The target was AmpD, a bacterial 1,6-anhydro-N-acetylmuramyl-L-alanine amidase that helps recycle cell wall fragments. The site lay along a helix near its C-terminus and extended over a short neighboring helix and the surrounding loops. The binder was a 93-residue miniprotein. All structures and binding outcomes described here were computed, and none has been checked by experiment.

Target sequence: MPSFTEIRRPSPNFSATPAHEKLGVCFHHSVMDFEATILHMLSPESRVSYHVLIGADGTRATLVPDDHVAWHAGVSSFHGRNNCNAFLLGVSFAVDTRTTPLTTAQIASALDWLAPRWLRHGWTPACMTDHRQVAPGRKDDLAPREWLRLLAAISEHFLPVV

Starting binder sequence: GLTPDEVAQRVGNARMQAMFQRQIDIVQRELDRAKAARNPDPEDIAFLEQVLRALIALYRYNRRNPFRGRPSSPGDALNPNSPAAQRARRARR

This is the structural model for those sequences.
């Protein structure tokens, strides 16, 4: 089984109450590289954060604990429900998917991160989305082809063989 | 009959199902074009075939296992009295 480096870089940009509902995941791309993104998320002035950032080699930085609300989605809606920060965990890739594909390591690391949570929360692929879909017209992450690549990988990994 | 929440959930699930069907149709057409291209790219064809299989599996799975999260409306959250839900509603003015 692949093993991925995990580091903690606690962001001050979160809401502790009420507890995060963990109904699914909203995927992002950060545009900036791994370290630059972390520094941005650690700055209180940015007022943004993800739960997790995944670097090009699959290394994960935890920025906000799952039980806290990260500030990643902005004005958003998913399945008719507003304020996706409250109920979707925010996972970002340190890449600009408009110009650069997700690496095999990033996809594998996302699957590794999802696996215990998939089981714990009873997620299905309908619980997975990206920033572009929850904030249409306002956000463009992930690029549509890269979203389909990620979604195909998620489906192949978690759905029963038919 | 159905409660307003049940109606909204069914509408959301139907929209998700329609979205998967549209994506399947689009990817199928892209695959057909890629196979018919003057210089077919086997890696692009393999990618489109993988995506098509995944979308069909998702369509079938979602039909049998619809999303169970509650649809959102003013005052209708999993914890509608939570300070975060109330702040989110006020911030959308």
């Amino acid at each position: 089984m692949p093993s991925f480096t995990e580091i903690r870089r606690p962001s001050p940009n979160f809401s502790a109450t009420p507890a995060h509902e963990k109904l699914g995941v909203c995927f992002h791309h950060s545009v900036m590289d791994f370290e630059a993104t972390i520094l941005h998320m650690l700055s209180p002035e940015s007022r943004v954060s993800y739960h997790v950032l995944i670097g090009a080699d699959g290394t994960r930085a935890t920025l906000v604990p799952d039980d806290h609300v990260a500030w990643h989605a902005g004005v958003s809606s998913f399945h008719g429900r507003n304020n996706c920060n409250a109920f979707l965990l925010g996972v970002s890739f340190a890449v600009d998917t408009r110009t650069t594909p997700l690496t095999t390591a990033q996809i594998a690391s996302a699957l590794d991160w999802l696996a215990p949570r998939w089981l714990r929360h009873g997620w299905t692929p309908a619980c997975m989305t990206d920033h572009r879909q929850v904030a249409p017209g306002r956000k463009d992450d992930l690029a549509p082809r890269e979203w389909l690549r990620l979604l195909a990988a998620i489906s192949e990994h978690f759905l029963p063989v038919v | 009959g159905l409660t307003p929440d049940e109606v909204a959930q069914r509408v959301g699930n139907a929209r998700m199902q329609a979205m998967f069907q549209r994506q399947i149709d689009i990817v199928q057409r892209e695959l057909d074009r890629a196979k018919a291209a003057r210089n077919p790219d086997p890696e692009d064809i393999a990618f489109l075939e993988q995506v098509l299989r995944a979308l069909i599996a998702l369509y079938r799975y979602n039909r049998r296992n619809p999303f169970r999260g509650r649809p959102s409306s003013p005052g209708d959250a999993l914890n509608p009295n939570s300070p975060a839900a109330q702040r989110a509603r006020r911030a959308r003015r």

In the starting model, the binder's second helix supplied most of the interface. At one end, its Asp44 formed a salt bridge with target Arg145, and Phe47 lay against Arg145 and Arg149. In the middle, binder Val51 and Leu55 met Leu148, Ala54 faced Ala152, and Gln50 hydrogen bonded to Glu156. At the other end, binder Leu58 and Tyr61 covered a largely nonpolar patch around Pro125 and Leu159. Met16 from the first helix and Phe67 from a loop both reached target His79, while Ser72 rested on target Arg81. Each variant was built on and compared with the best design so far, called the reference.

The first variant combined D44T, Y61R and S72Y, and it ranked worse. The binder could no longer be placed reliably on the target. Threonine lacks the charge that paired Asp44 with target Arg145, arginine put a charge where Tyr61 had covered Thr124, Pro125 and Leu159, and tyrosine added bulk beside Arg81. Any of these could have contributed.

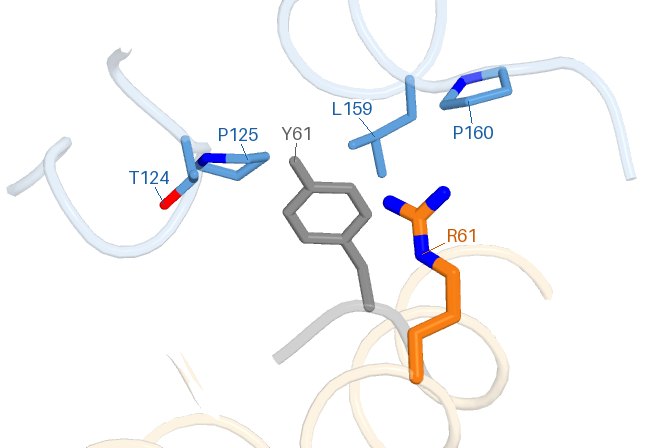
Y61R laid onto the earlier pose near target Thr124, Pro125, Leu159 and Pro160, with the old side chain gray, the new one orange and target residues blue. Throughout, dashed lines are the polar contacts of just the one model drawn; the discussion ignores those that don't recur across predictions.

With D44Y alone, computed binding went down. Again the model settled on no dependable binding mode. A tyrosine ring can stack against arginine, but it cannot replace a carboxylate in a salt bridge, so I took this as evidence that the charge pairing with target Arg145 helped hold this end of the helix.

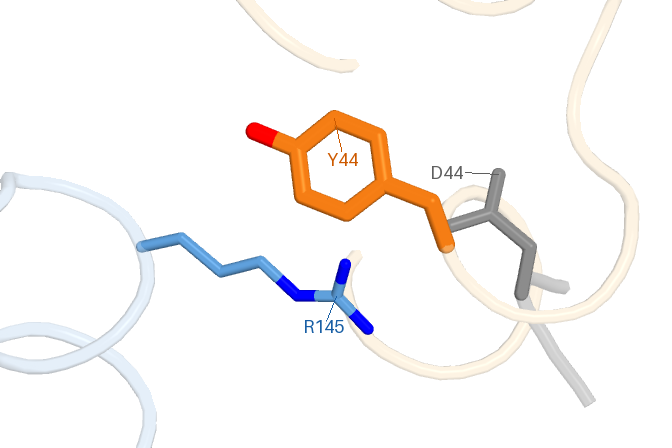
D44Y beside target Arg145.

S72Q left the ranking about where it was. The binder shifted, the glutamine only grazed target Arg81 where serine had rested against it, and binder Met16 picked up a contact with Ala126. The longer polar side chain apparently offered no net advantage in this loop, and the starting design remained the reference.

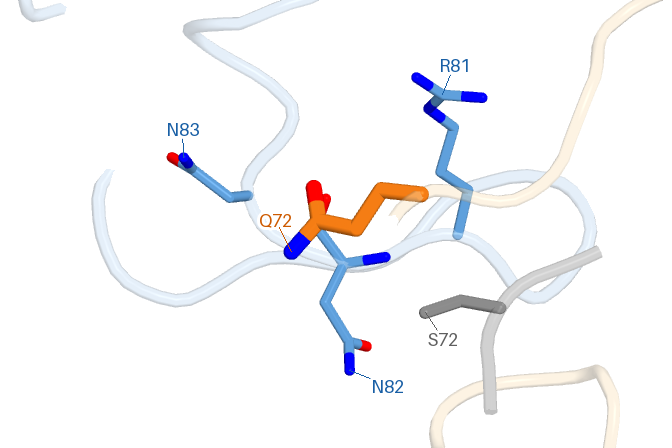
S72Q near target Arg81, Asn82 and Asn83, with the old binder laid onto the new pose.

The G69I variant ranked better and became the reference. Neither the glycine nor the isoleucine made a consistent contact with the target, and as the pose shifted, binder Tyr61 actually lost its contact with Pro125. The contacts therefore did not explain the gain. Replacing flexible glycine with a branched residue may have restricted the loop to more useful conformations, but that is an inference.

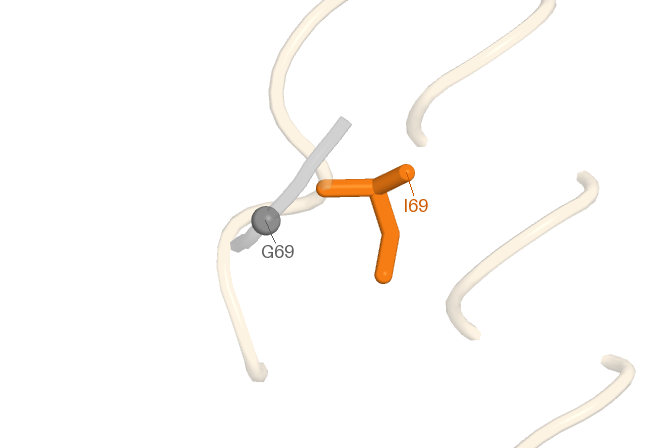
G69I, with no target residue close enough to be drawn.

F47H sent computed binding sharply down. Phe47 had lain against target Arg145 and Arg149, whose long side chains offer both aliphatic surface and cationic groups that suit an electron-rich ring. Histidine is smaller and more polar, and would be repelled if protonated. With it the binder had no well-defined position, suggesting that a ring alone was not enough here.

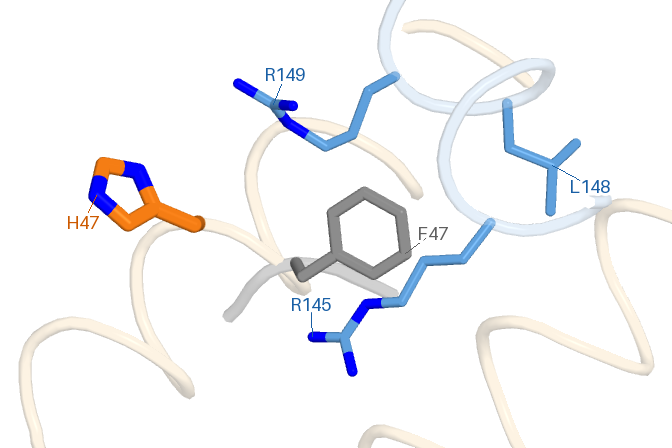
F47H among target Arg145, Leu148 and Arg149.

R70Q made no appreciable difference to the ranking and was not kept. Binder residue 70 hydrogen bonded to target Arg81 through its own backbone, and glutamine preserved that bond. A main-chain interaction can survive a change of side chain, which probably explains the tolerance.

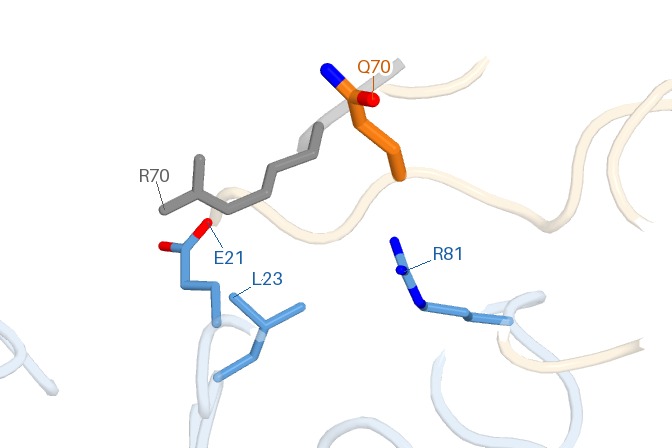
R70Q near target Glu21, Leu23 and Arg81.

The A54D variant ranked far worse. Binder Ala54 had sat directly against target Ala152, a close meeting of small nonpolar side chains between two helices. Aspartate would bring extra bulk and a charge that is costly to strip of water, with nothing on Ala152 to compensate. Consistent with such a mismatch, the modeled complex became uncertain.

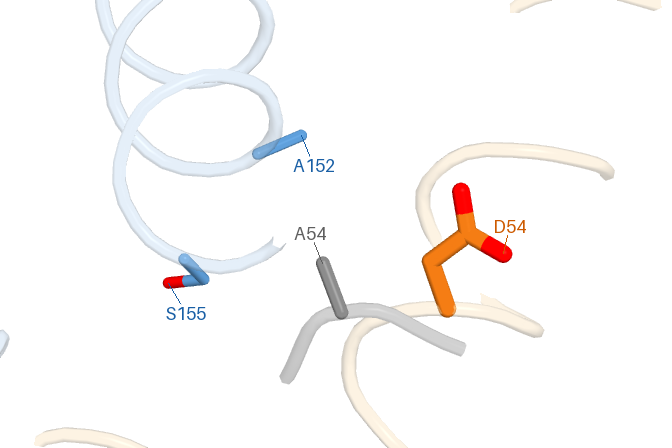
A54D facing target Ala152 and Ser155.

Computed binding held roughly steady with A77S. This position in the binder's third helix had no persistent target contact as either alanine or serine. The pose moved and binder Tyr61 lost a contact with Pro160, at no evident cost. The reference still carried only G69I.

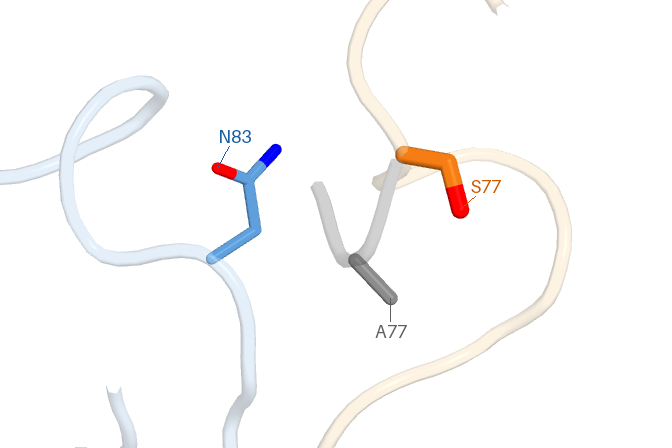
A77S near target Asn83, with the old binder laid onto the new pose.

Together, D44Q, V51I and A54D ranked far worse. No trustworthy arrangement of the complex emerged. Glutamine removed the charge facing target Arg145, isoleucine enlarged the side chain against Leu148, and aspartate again confronted Ala152. Since A54D had caused a large drop by itself, it could account for this one, and the variant said little about whether isoleucine was acceptable at position 51.

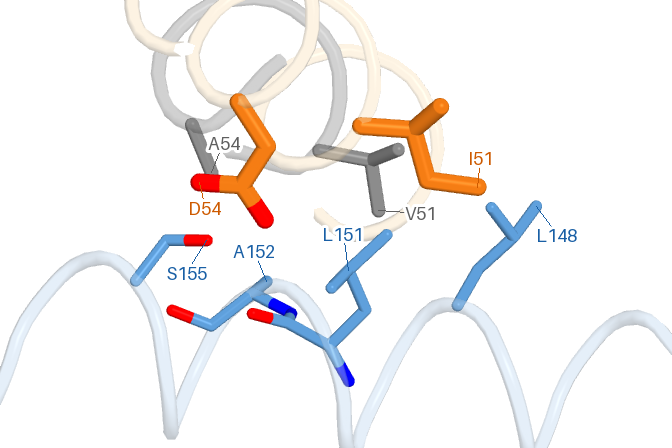
V51I and A54D laid onto the earlier pose near target Leu148, Leu151, Ala152 and Ser155.

F20V lowered computed binding. Phe20, in the binder's first helix, had only brushed target Ala126, and valine made no lasting contact. The pose shifted, bringing binder Arg70 against Glu21. So marginal a lost contact hardly explained the result; the large ring may also have supported the binder's own fold, where valine would fill less space and favor a helix less.

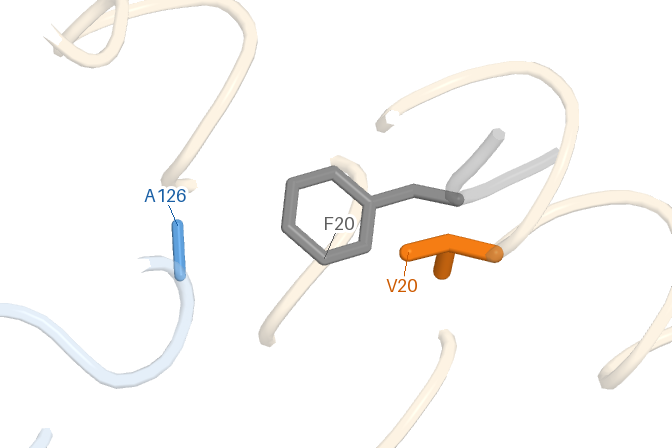
F20V near target Ala126.

One helical turn along, Q23S ranked worse. Binder Gln23 had just reached target Gln133, and the shorter serine did not stay in touch with the target. In the shifted pose, binder Ile69 met His79 while Tyr61 left Pro160. These small changes gave no clear explanation, though serine's weaker preference for helices might have mattered.

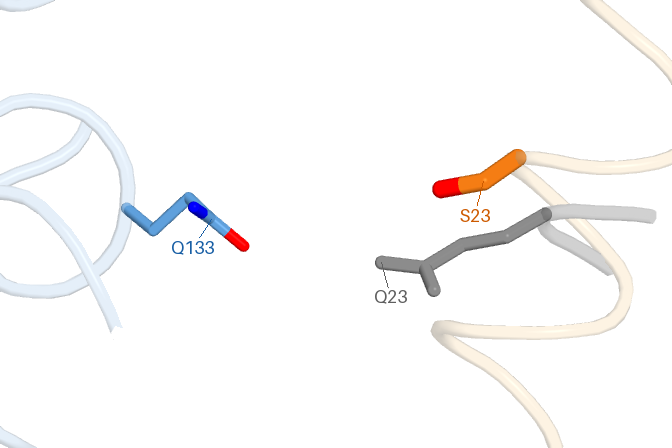
Q23S near target Gln133.

The combination of P4F, F20M and F67G brought a large fall in computed binding. The binder's placement became unreliable. Pro4 had made no regular target contact and Phe20 only a glancing one, whereas Phe67 had lain against target His79 and Cys127. Glycine removed that ring and would loosen the loop, making F67G my main suspect, although it was never tested alone.

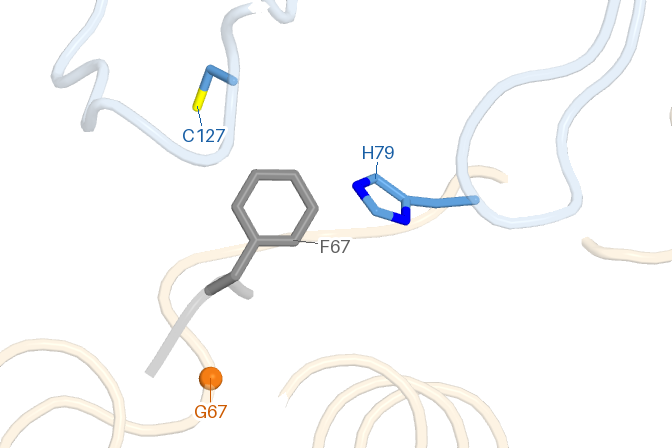
F67G laid onto the earlier pose near target His79 and Cys127.

A variant carrying A57K, L58F and R70A ranked worse. It nevertheless made new contacts. Where Ala57 had scarcely reached target Leu159, lysine lay along it and hydrogen bonded to the backbone of Leu159 and Pro160. Phe58 kept Pro125 and Leu159 and added Ala126, while Ala70 retained the backbone bond to Arg81 and touched Leu23. However, the pose shifted and binder Gln50 lost its hydrogen bond to Glu156. The bulkier ring may have displaced the helix, but the three effects could not be separated.

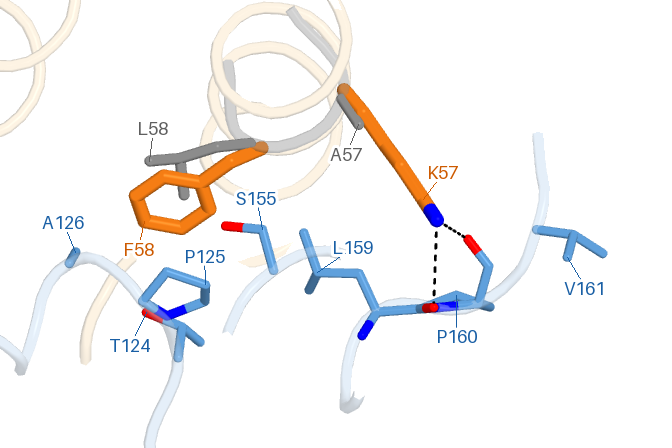
L58F and A57K near target Pro125, Ala126, Ser155, Leu159 and Pro160.

With M16Y, computed binding went up substantially, and this variant became the reference. Tyrosine touched the same target residues as methionine had, His79 and Ala126, but a flat, rigid ring may fit against histidine better than a flexible thioether chain. The binder also resettled: Gln50 gained Ala152, Tyr61 regained Pro125 and Ile69 reached His79, while Tyr61 lost Pro160 and Phe67 lost Cys127. The benefit could have come from the ring itself, the adjusted pose, or both.

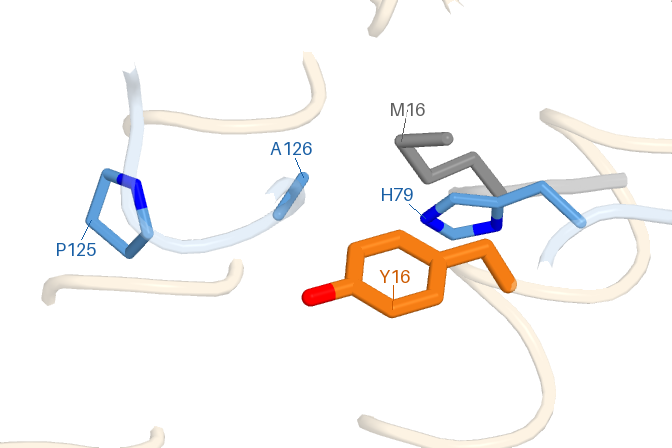
M16Y beside target His79, Pro125 and Ala126.

Adding Q50R, A57R and L58I gave a variant that ranked better and replaced the reference. Arg50 kept the contacts with target Ala152 and Glu156 and turned the hydrogen bond with Glu156 into a salt bridge, though it also came near the like charge of Arg149. Arg57 hydrogen bonded to the backbone of Ser155 and Leu159, residues that alanine had only skimmed. Ile58 preserved leucine's contacts with Pro125, Leu151, Ser155 and Leu159, and binder Tyr61 recovered Pro160. The new polar interactions offered a plausible explanation, but no single mutation could be credited. Lysine at 57 had also reached the target backbone in a variant that ranked worse, so such bonds did not guarantee a gain.

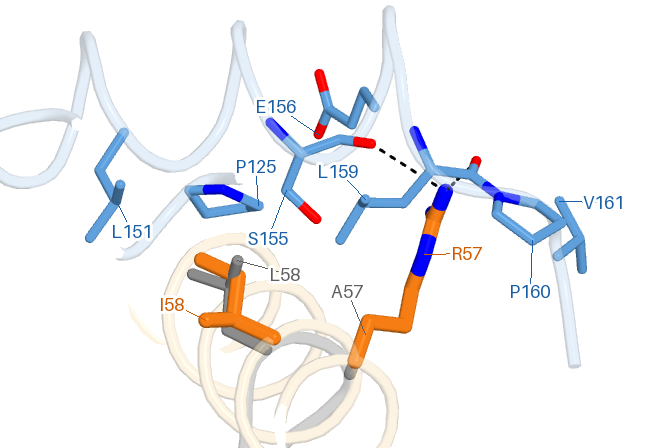
L58I and A57R near target Pro125, Leu151, Ser155, Glu156, Leu159 and Pro160.

That variant was the best overall, carrying M16Y, Q50R, A57R, L58I and G69I. It ranked far better than the starting design, and its interface was predicted with confidence. By then binder Ile69 lay against target Leu23, Phe78, His79 and Arg81, the following loop residues engaged Gly80 through Asn82, and binder Arg87 rested on Asn83 and Ala86.

Final binder sequence: GLTPDEVAQRVGNARYQAMFQRQIDIVQRELDRAKAARNPDPEDIAFLERVLRALIRIYRYNRRNPFRIRPSSPGDALNPNSPAAQRARRARR

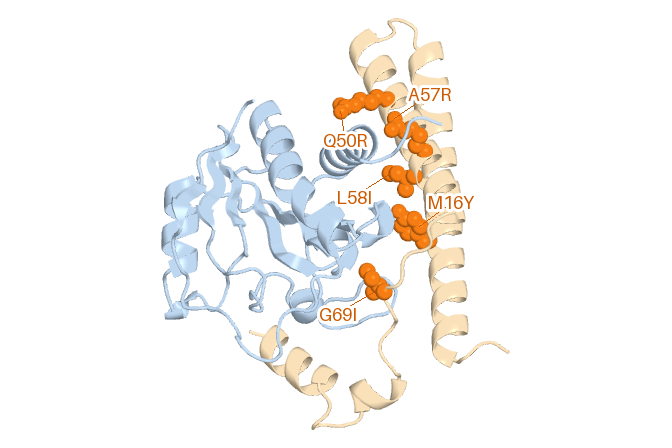
The final complex, with the target pale blue, the binder pale orange and side chains that differ from the start shown as orange spheres.

Taken together, the predictions favored a binder helix with aspartate at 44 facing target Arg145, phenylalanine at 47 against Arg145 and Arg149, and a small nonpolar residue at 54 opposite Ala152. Val51, an aliphatic residue at 58 and Tyr61 covered the nonpolar surface from Leu148 to Pro125 and Leu159. Arginines at 50 and 57, reaching Glu156 and the nearby backbone, were favored as a set with Ile58. Around target His79, the models preferred tyrosine at binder position 16, the clearest single gain, with Phe67 retained and isoleucine rather than glycine at 69. The mutations tried singly at 70, 72 and 77 mattered little. The predictions argued against removing the charge at 44, putting histidine at 47 or aspartate at 54, and shortening Phe20 or Gln23, even though those two made little contact with the target.